The site addressed here, on a bacterial TIGR02281 family clan AA aspartic protease, poses a problem of mixed chemistry. Its strands and loops display hydrophobic side chains, which favor burial, alongside a carboxylate and polar backbone groups, which are costly to take out of water unless they receive new hydrogen bonds. A binder has to reconcile these demands on one folded surface.

Target sequence: MQVPLTIPIVLRRVAICGPSGVREIDVLVDTGAVYTVIAWDVAKDIGYDPAVSERRMPIITANGVIEAPLIIVEAIHVAELSVRGVDVVCHDIPELAGIEGLLGLSFLRHFRTVIDYPVGILEITTR

The starting design was a minibinder of 64 residues that could not be placed on the target with confidence.

Starting sequence: HLTEAEKRQQLYESFRLIGLDLAAELRRNGIDGQDFVVEADGYRVSFNLTLLGDDFLILIFSIN

Each candidate was made from the best design so far, called the reference, and compared with it. All structures and binding effects were computed rather than measured, and they may be mistaken.

## Candidate 1: F61I

Against the target, the F61I variant was predicted to perform on par with the reference. The substitution exchanged an aromatic ring in the binder's third strand for a smaller, β-branched side chain. Isoleucine generally suits a strand, but neither design had a reliable bound position, so no contacts could be compared. The starting design remained the reference.

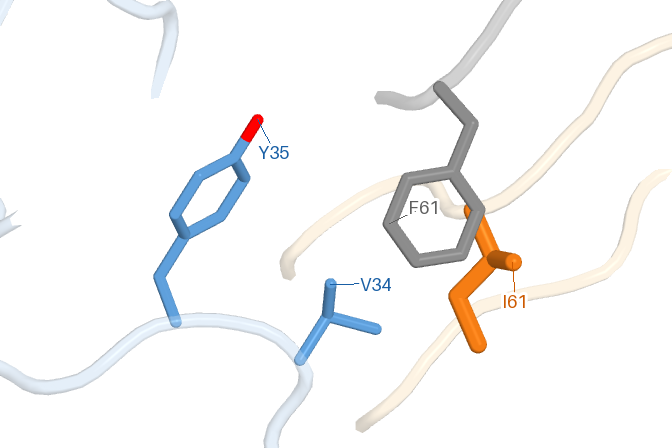
The F61I substitution is shown with target V34 and Y35, with the old side chain in gray, the new one in orange and target residues in blue. Dashes in these pictures mark polar contacts in a single prediction; the description keeps to bonds found in a majority of the models.

## Candidate 2: L20W

For L20W, the model expected binding to fall. A leucine in the binder's first helix gave way to a much bulkier indole, and the placement of the binder stayed uncertain. No contact could therefore account for the decline, and L20 was retained.

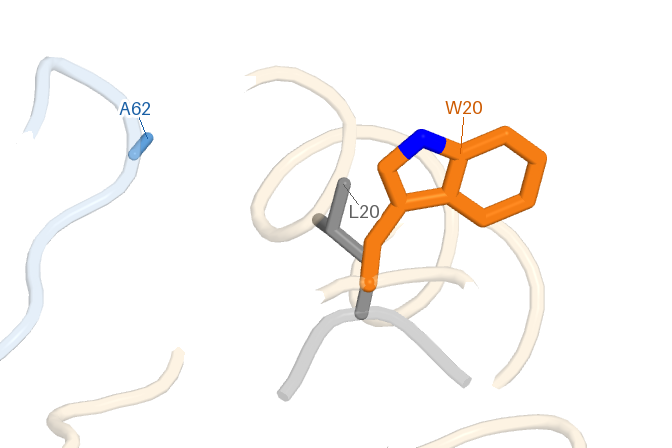
The L20W substitution is shown with target A62.

## Candidate 3: I58W

Between I58W and the reference, the predicted advantage went to the reference. This tryptophan replaced a β-branched residue in the binder's third strand. It may have suited the strand less well, but without a dependable complex for either design the cause remained open. The substitution was dropped.

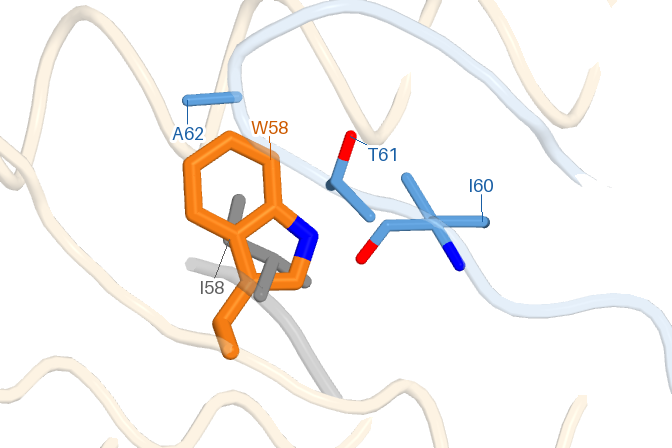
The I58W substitution is shown with target I60, T61 and A62, with the old binder laid onto the new pose.

## Candidate 4: D32P/L59Q/F61I

The D32P/L59Q/F61I variant was predicted to outperform the reference, and the binder now took up a well-defined position. P32, in a binder loop, rested against target I7 and P8. In the third strand, Q59 lay against target A33 and hydrogen-bonded to the backbone of V34 and Y35, while binder I61 only grazed target G32 and V34.

A glutamine amide can satisfy backbone groups as leucine cannot, and proline restricts a loop's motion. Either could have helped, but although F61I alone had been neutral, the credit could not be divided. All three substitutions were carried forward.

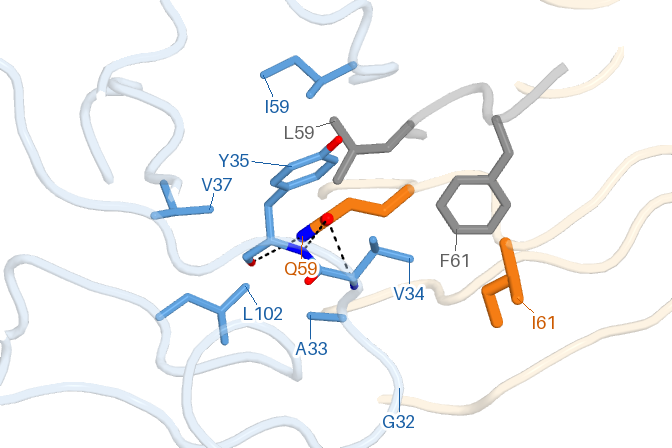
The L59Q/F61I substitutions are shown with target residues including G32, A33, V34 and Y35.

## Candidate 5: D35T/L51V

For D35T/L51V, binding was expected to rise. T35, in the binder's first strand, brushed target G32 just as the aspartate had. In the second strand, V51 gave up the leucine's marginal contact with target L28. The gains appeared elsewhere, as binder L52 met target I93 and binder F56 met target I60. Both new residues are β-branched, so the pair may have acted indirectly by steadying the sheet. This candidate became the reference.

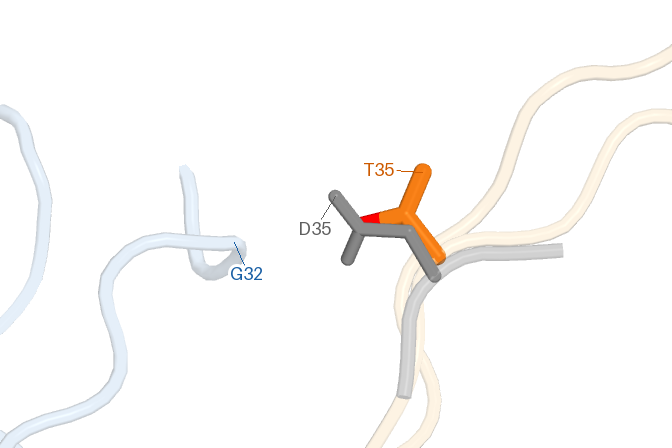
The D35T substitution is shown with target G32.

## Candidate 6: N48M/I58M

Compared with N48M/I58M, the reference had the advantage in modelled binding. Binder N48, in the second strand, had touched target G32 and hydrogen-bonded to D30. Methionine spread across target G32, A33, V34 and L105 but could not supply that bond. Binder M58 preserved the isoleucine's packing and backbone hydrogen bond with target I60.

Elsewhere, binder T50 gained contacts with target D30 and G32, but contacts with target P8, P94 and L102 were lost, and binder D55 approached the like charge of target E95. Depriving a carboxylate of a partner was one plausible cost among several. Neither substitution was kept.

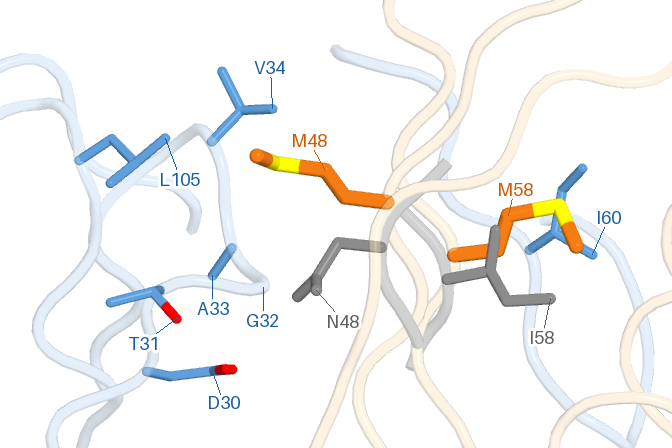
The N48M/I58M substitutions are shown with target residues including D30, G32, I60 and L105.

## Candidate 7: Q10R

The Q10R variant was predicted to perform about as well as the reference. Neither side chain at this position in the binder's first helix made a lasting contact with the target, so the added charge had no evident partner there. Binder R16 lost its contact with target I60 at no apparent cost. The reference was unchanged.

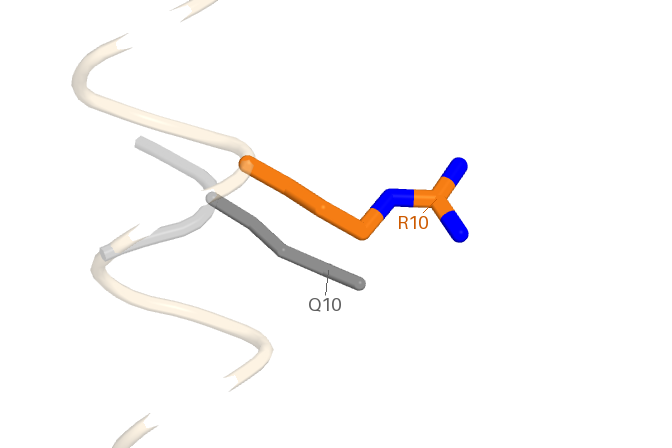
The Q10R substitution is shown, with no target residue near enough to be drawn.

## Candidate 8: I58P

For I58P, the model expected binding to fall sharply. Binder I58 had lain against target I60, and their backbones had shared a hydrogen bond of the kind that pairs two strands. Proline lacks an amide hydrogen and fits a regular strand poorly. It probably disrupted this pairing, since the variant had no reliable bound position. I58 was retained.

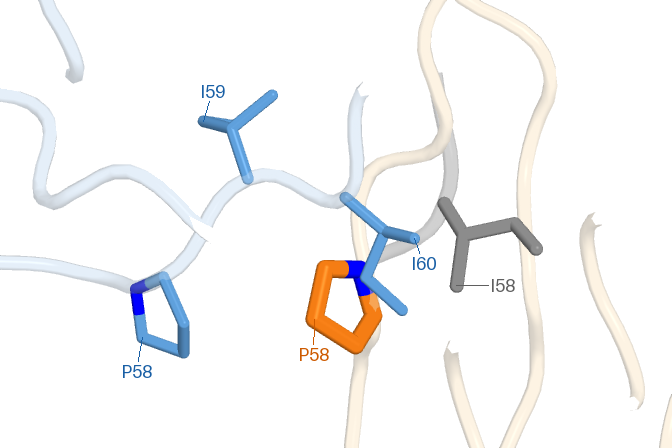
The binder's I58P substitution is shown with target P58, I59 and I60.

## Candidate 9: T50K

Between T50K and the reference, a large predicted advantage went to the reference. T50, in the binder's second strand, had served both chemistries of the site, hydrogen-bonding to target D30 while touching L102. With lysine, the complex could no longer be modelled with confidence. Although its charge complements aspartate, lysine was probably too long for the space that threonine occupied. It was not adopted.

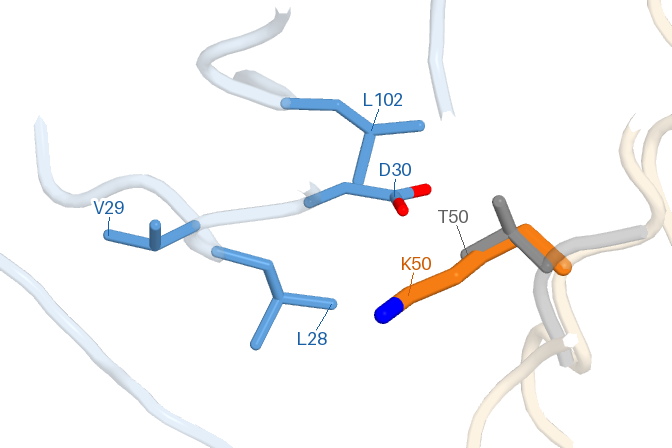
The T50K substitution is shown with target L28, V29, D30 and L102.

## Candidate 10: G53K/Q59L/I60T

Against the target, the G53K/Q59L/I60T variant was predicted to perform far worse than the reference. Binder G53, in a loop, had skimmed target L96. In the third strand, Q59 had touched target A33 and bonded to the backbone of Y35, and binder I60 had packed against the target's own I60.

The variant lost its defined placement. It had removed a flexible glycine, a hydrogen-bonding amide and some hydrophobic surface at once, and any of these losses could have been responsible. All three substitutions were discarded.

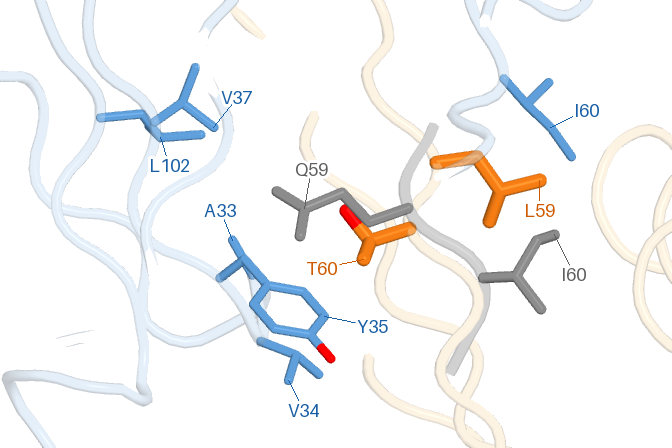
The binder's Q59L/I60T substitutions are shown with target residues including A33, Y35 and I60.

## Candidate 11: N48H

For N48H, binding was expected to fall steeply. The contacts did not explain this, because binder H48 kept the hydrogen bond to target D30 and the contact with G32, and added packing against D30 and A33. The larger, rigid ring may have fitted less comfortably than the amide. N48 stayed in place.

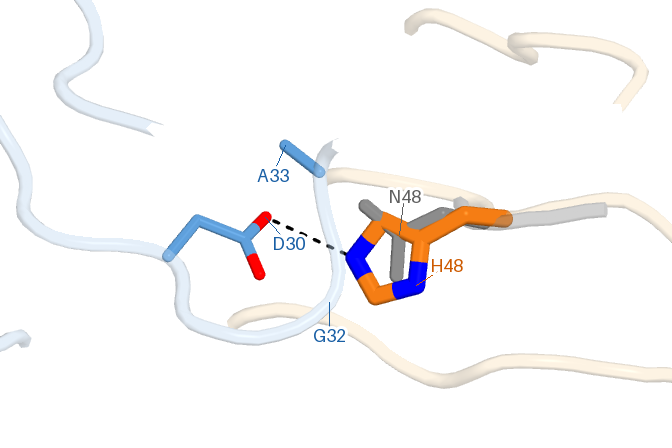
The N48H substitution is shown with target D30, G32 and A33.

## Candidate 12: G33S/N48H

In predicted binding, G33S/N48H and the reference were tied. Binder H48 made the same contacts as in the preceding candidate. In the binder's first strand, where G33 had made no persistent contact, S33 formed a hydrogen bond to target D30. Since N48H alone had been very unfavorable, the serine appeared to offset its cost. The tie left the reference unchanged.

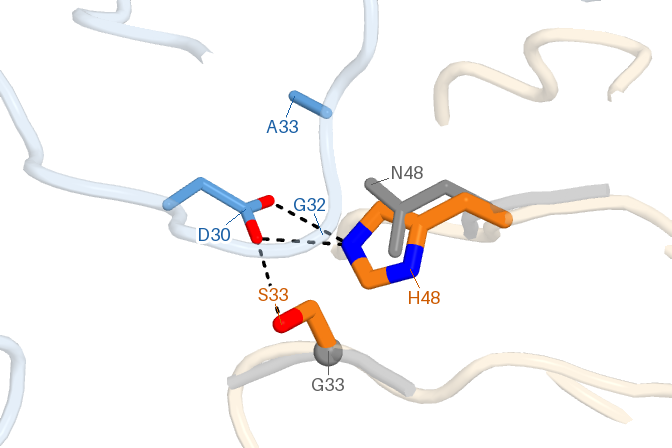
The G33S/N48H substitutions are shown with target D30, G32 and A33.

## Candidate 13: G33S

The G33S variant was predicted to perform better than the reference. Serine again supplied the hydrogen bond to target D30 that glycine lacked, now alongside those from binder N48 and T50. Here the gain belonged to a single substitution, probably because a small hydroxyl side chain could help satisfy the carboxylate without crowding its other partners. G33S was carried forward.

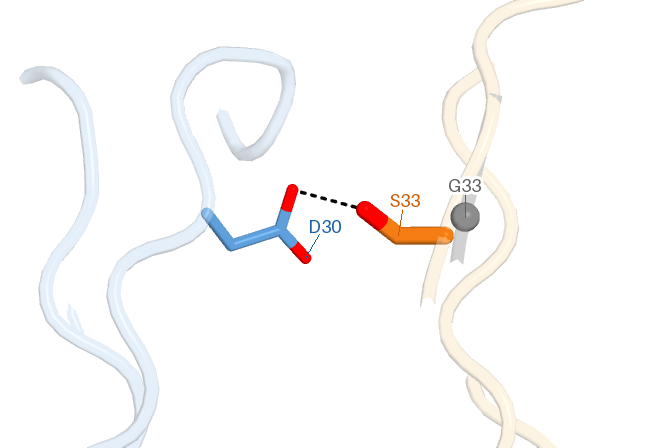
The G33S substitution is shown with target D30.

## Candidate 14: G53M

For G53M, the model expected weaker binding. The glycine's faint contact with target L96 was replaced by methionine packing against target E95, and neighboring binder L52 lost its contact with target P94. Glycine permits backbone angles that other residues resist, so the loop may have needed it to position L52. G53 was retained.

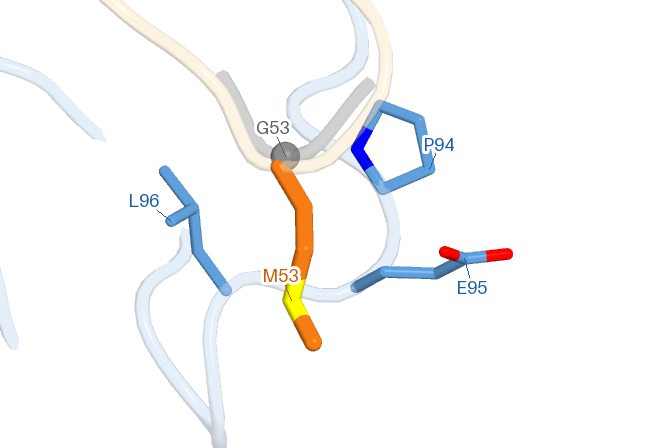
The G53M substitution is shown with target P94, E95 and L96.

## Candidate 15: Q9R/L57Y

Set against Q9R/L57Y, the reference held a wide lead in computed binding. Binder Q9, in the first helix, had only glanced off target V65, whereas L57, in the third strand, had sat against target I59. The variant could not be placed reliably. Crowding by the larger, more polar tyrosine was a plausible cause, although an effect of the arginine could not be excluded. Neither was kept.

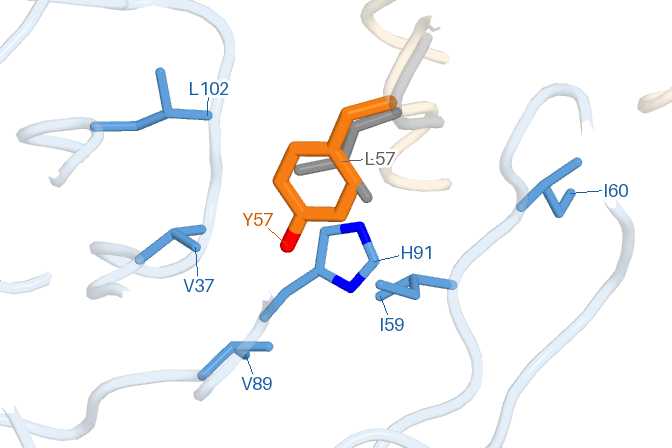
The L57Y substitution is shown with target residues including V37, I59 and H91.

## Candidate 16: S46E/I58L

The S46E/I58L variant was predicted to perform worse than the reference. Position 46, in the binder's second strand, made no sustained target contact in either design, and L58 preserved the backbone bond and packing with target I60. However, binder N48 lost contact with target A33, and binder T50 with target L102. Either the new charge or the loss of β-branching may have shifted the sheet. Both substitutions were dropped.

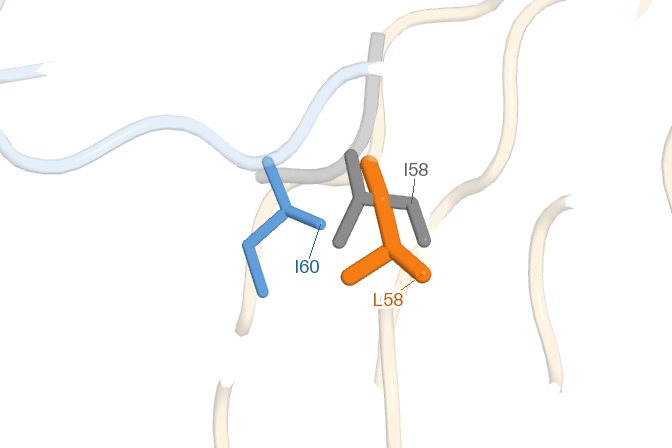
The I58L substitution is shown with target I60.

## Candidate 17: F15M

For F15M, the model expected binding to rise. Both side chains reached from the binder's first helix to target I60, and in the variant the adjacent binder R16 gained a contact with target N63. Flexible methionine may have fitted around the isoleucine more easily than a rigid ring, letting the helix settle against the nearby target loop. This candidate became the reference.

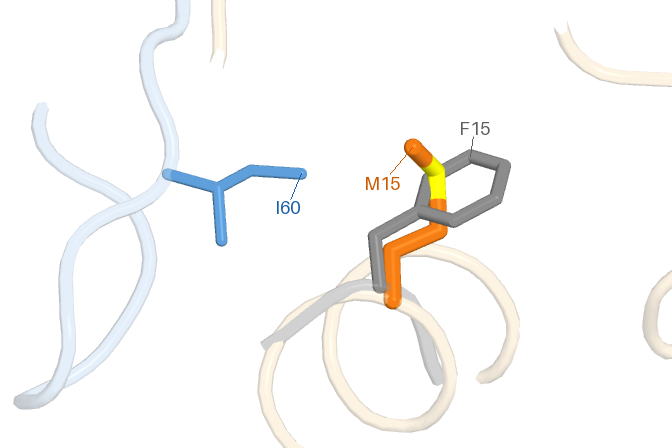
The F15M substitution is shown with target I60.

## Candidate 18: N48H/L57I/I58L

Between N48H/L57I/I58L and the reference, the predictions favored the reference. Binder H48 kept the bond to target D30 and added packing there, position 57 moved from target I59 to H91, and L58 retained the interactions with target I60. Binder L52 gained a contact with target I93, but binder R16 and Q59 lost theirs with target N63 and A33, respectively. The decline was consistent with the earlier cost of histidine, although its share could not be separated. None of the three was adopted.

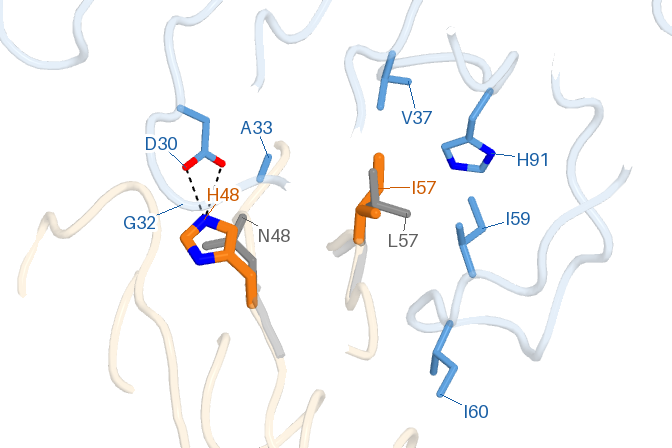
The N48H/L57I substitutions are shown with target residues including D30, A33, I59 and H91.

## The resulting design

The best design overall was candidate 17, which carried F15M/D32P/G33S/D35T/L51V/L59Q/F61I. Its predicted binding was far better than that of the starting design, and its interface was modelled with confidence.

Final sequence: HLTEAEKRQQLYESMRLIGLDLAAELRRNGIPSQTFVVEADGYRVSFNLTVLGDDFLIQIISIN

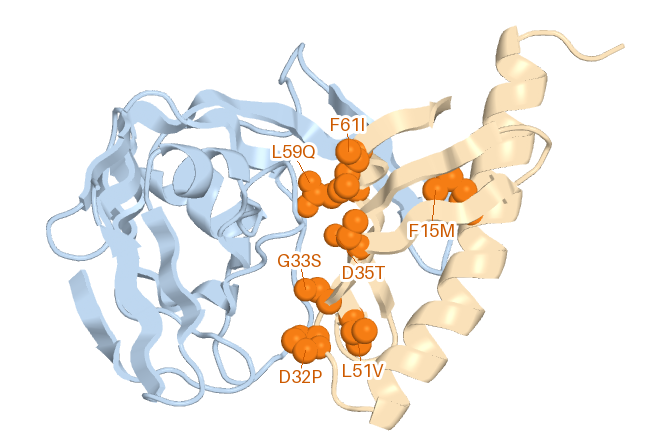
The whole final complex is shown with the target in pale blue, the binder in pale orange and the side chains that differ from the start as orange spheres.

The predictions favor a binder that pairs a strand with the target's backbone at I60 and surrounds that residue with hydrophobic groups. Binder I58 supplied the pairing, while binder Y12, M15, R16, F56 and I60 gathered around the same target residue, with methionine preferred to phenylalanine at position 15. Binder L57 covered target I59, and binder L20, P32 and L52 met target A62, P8 and P94, respectively.

For the polar part of the site, the predictions favor neutral hydrogen-bonding side chains of suitable reach: compact S33, N48 and T50 around target D30, and Q59 at the backbone of target Y35. Binder R16 and D55 added bonds to the backbone of target A62. The substitutions to avoid are proline at binder position 58, bulkier residues at 48 and 50, even when the charge seems complementary, and a large side chain in place of G53. Replacing binder L57, Q59 or I60 was also disfavored, although that evidence came only from combined substitutions.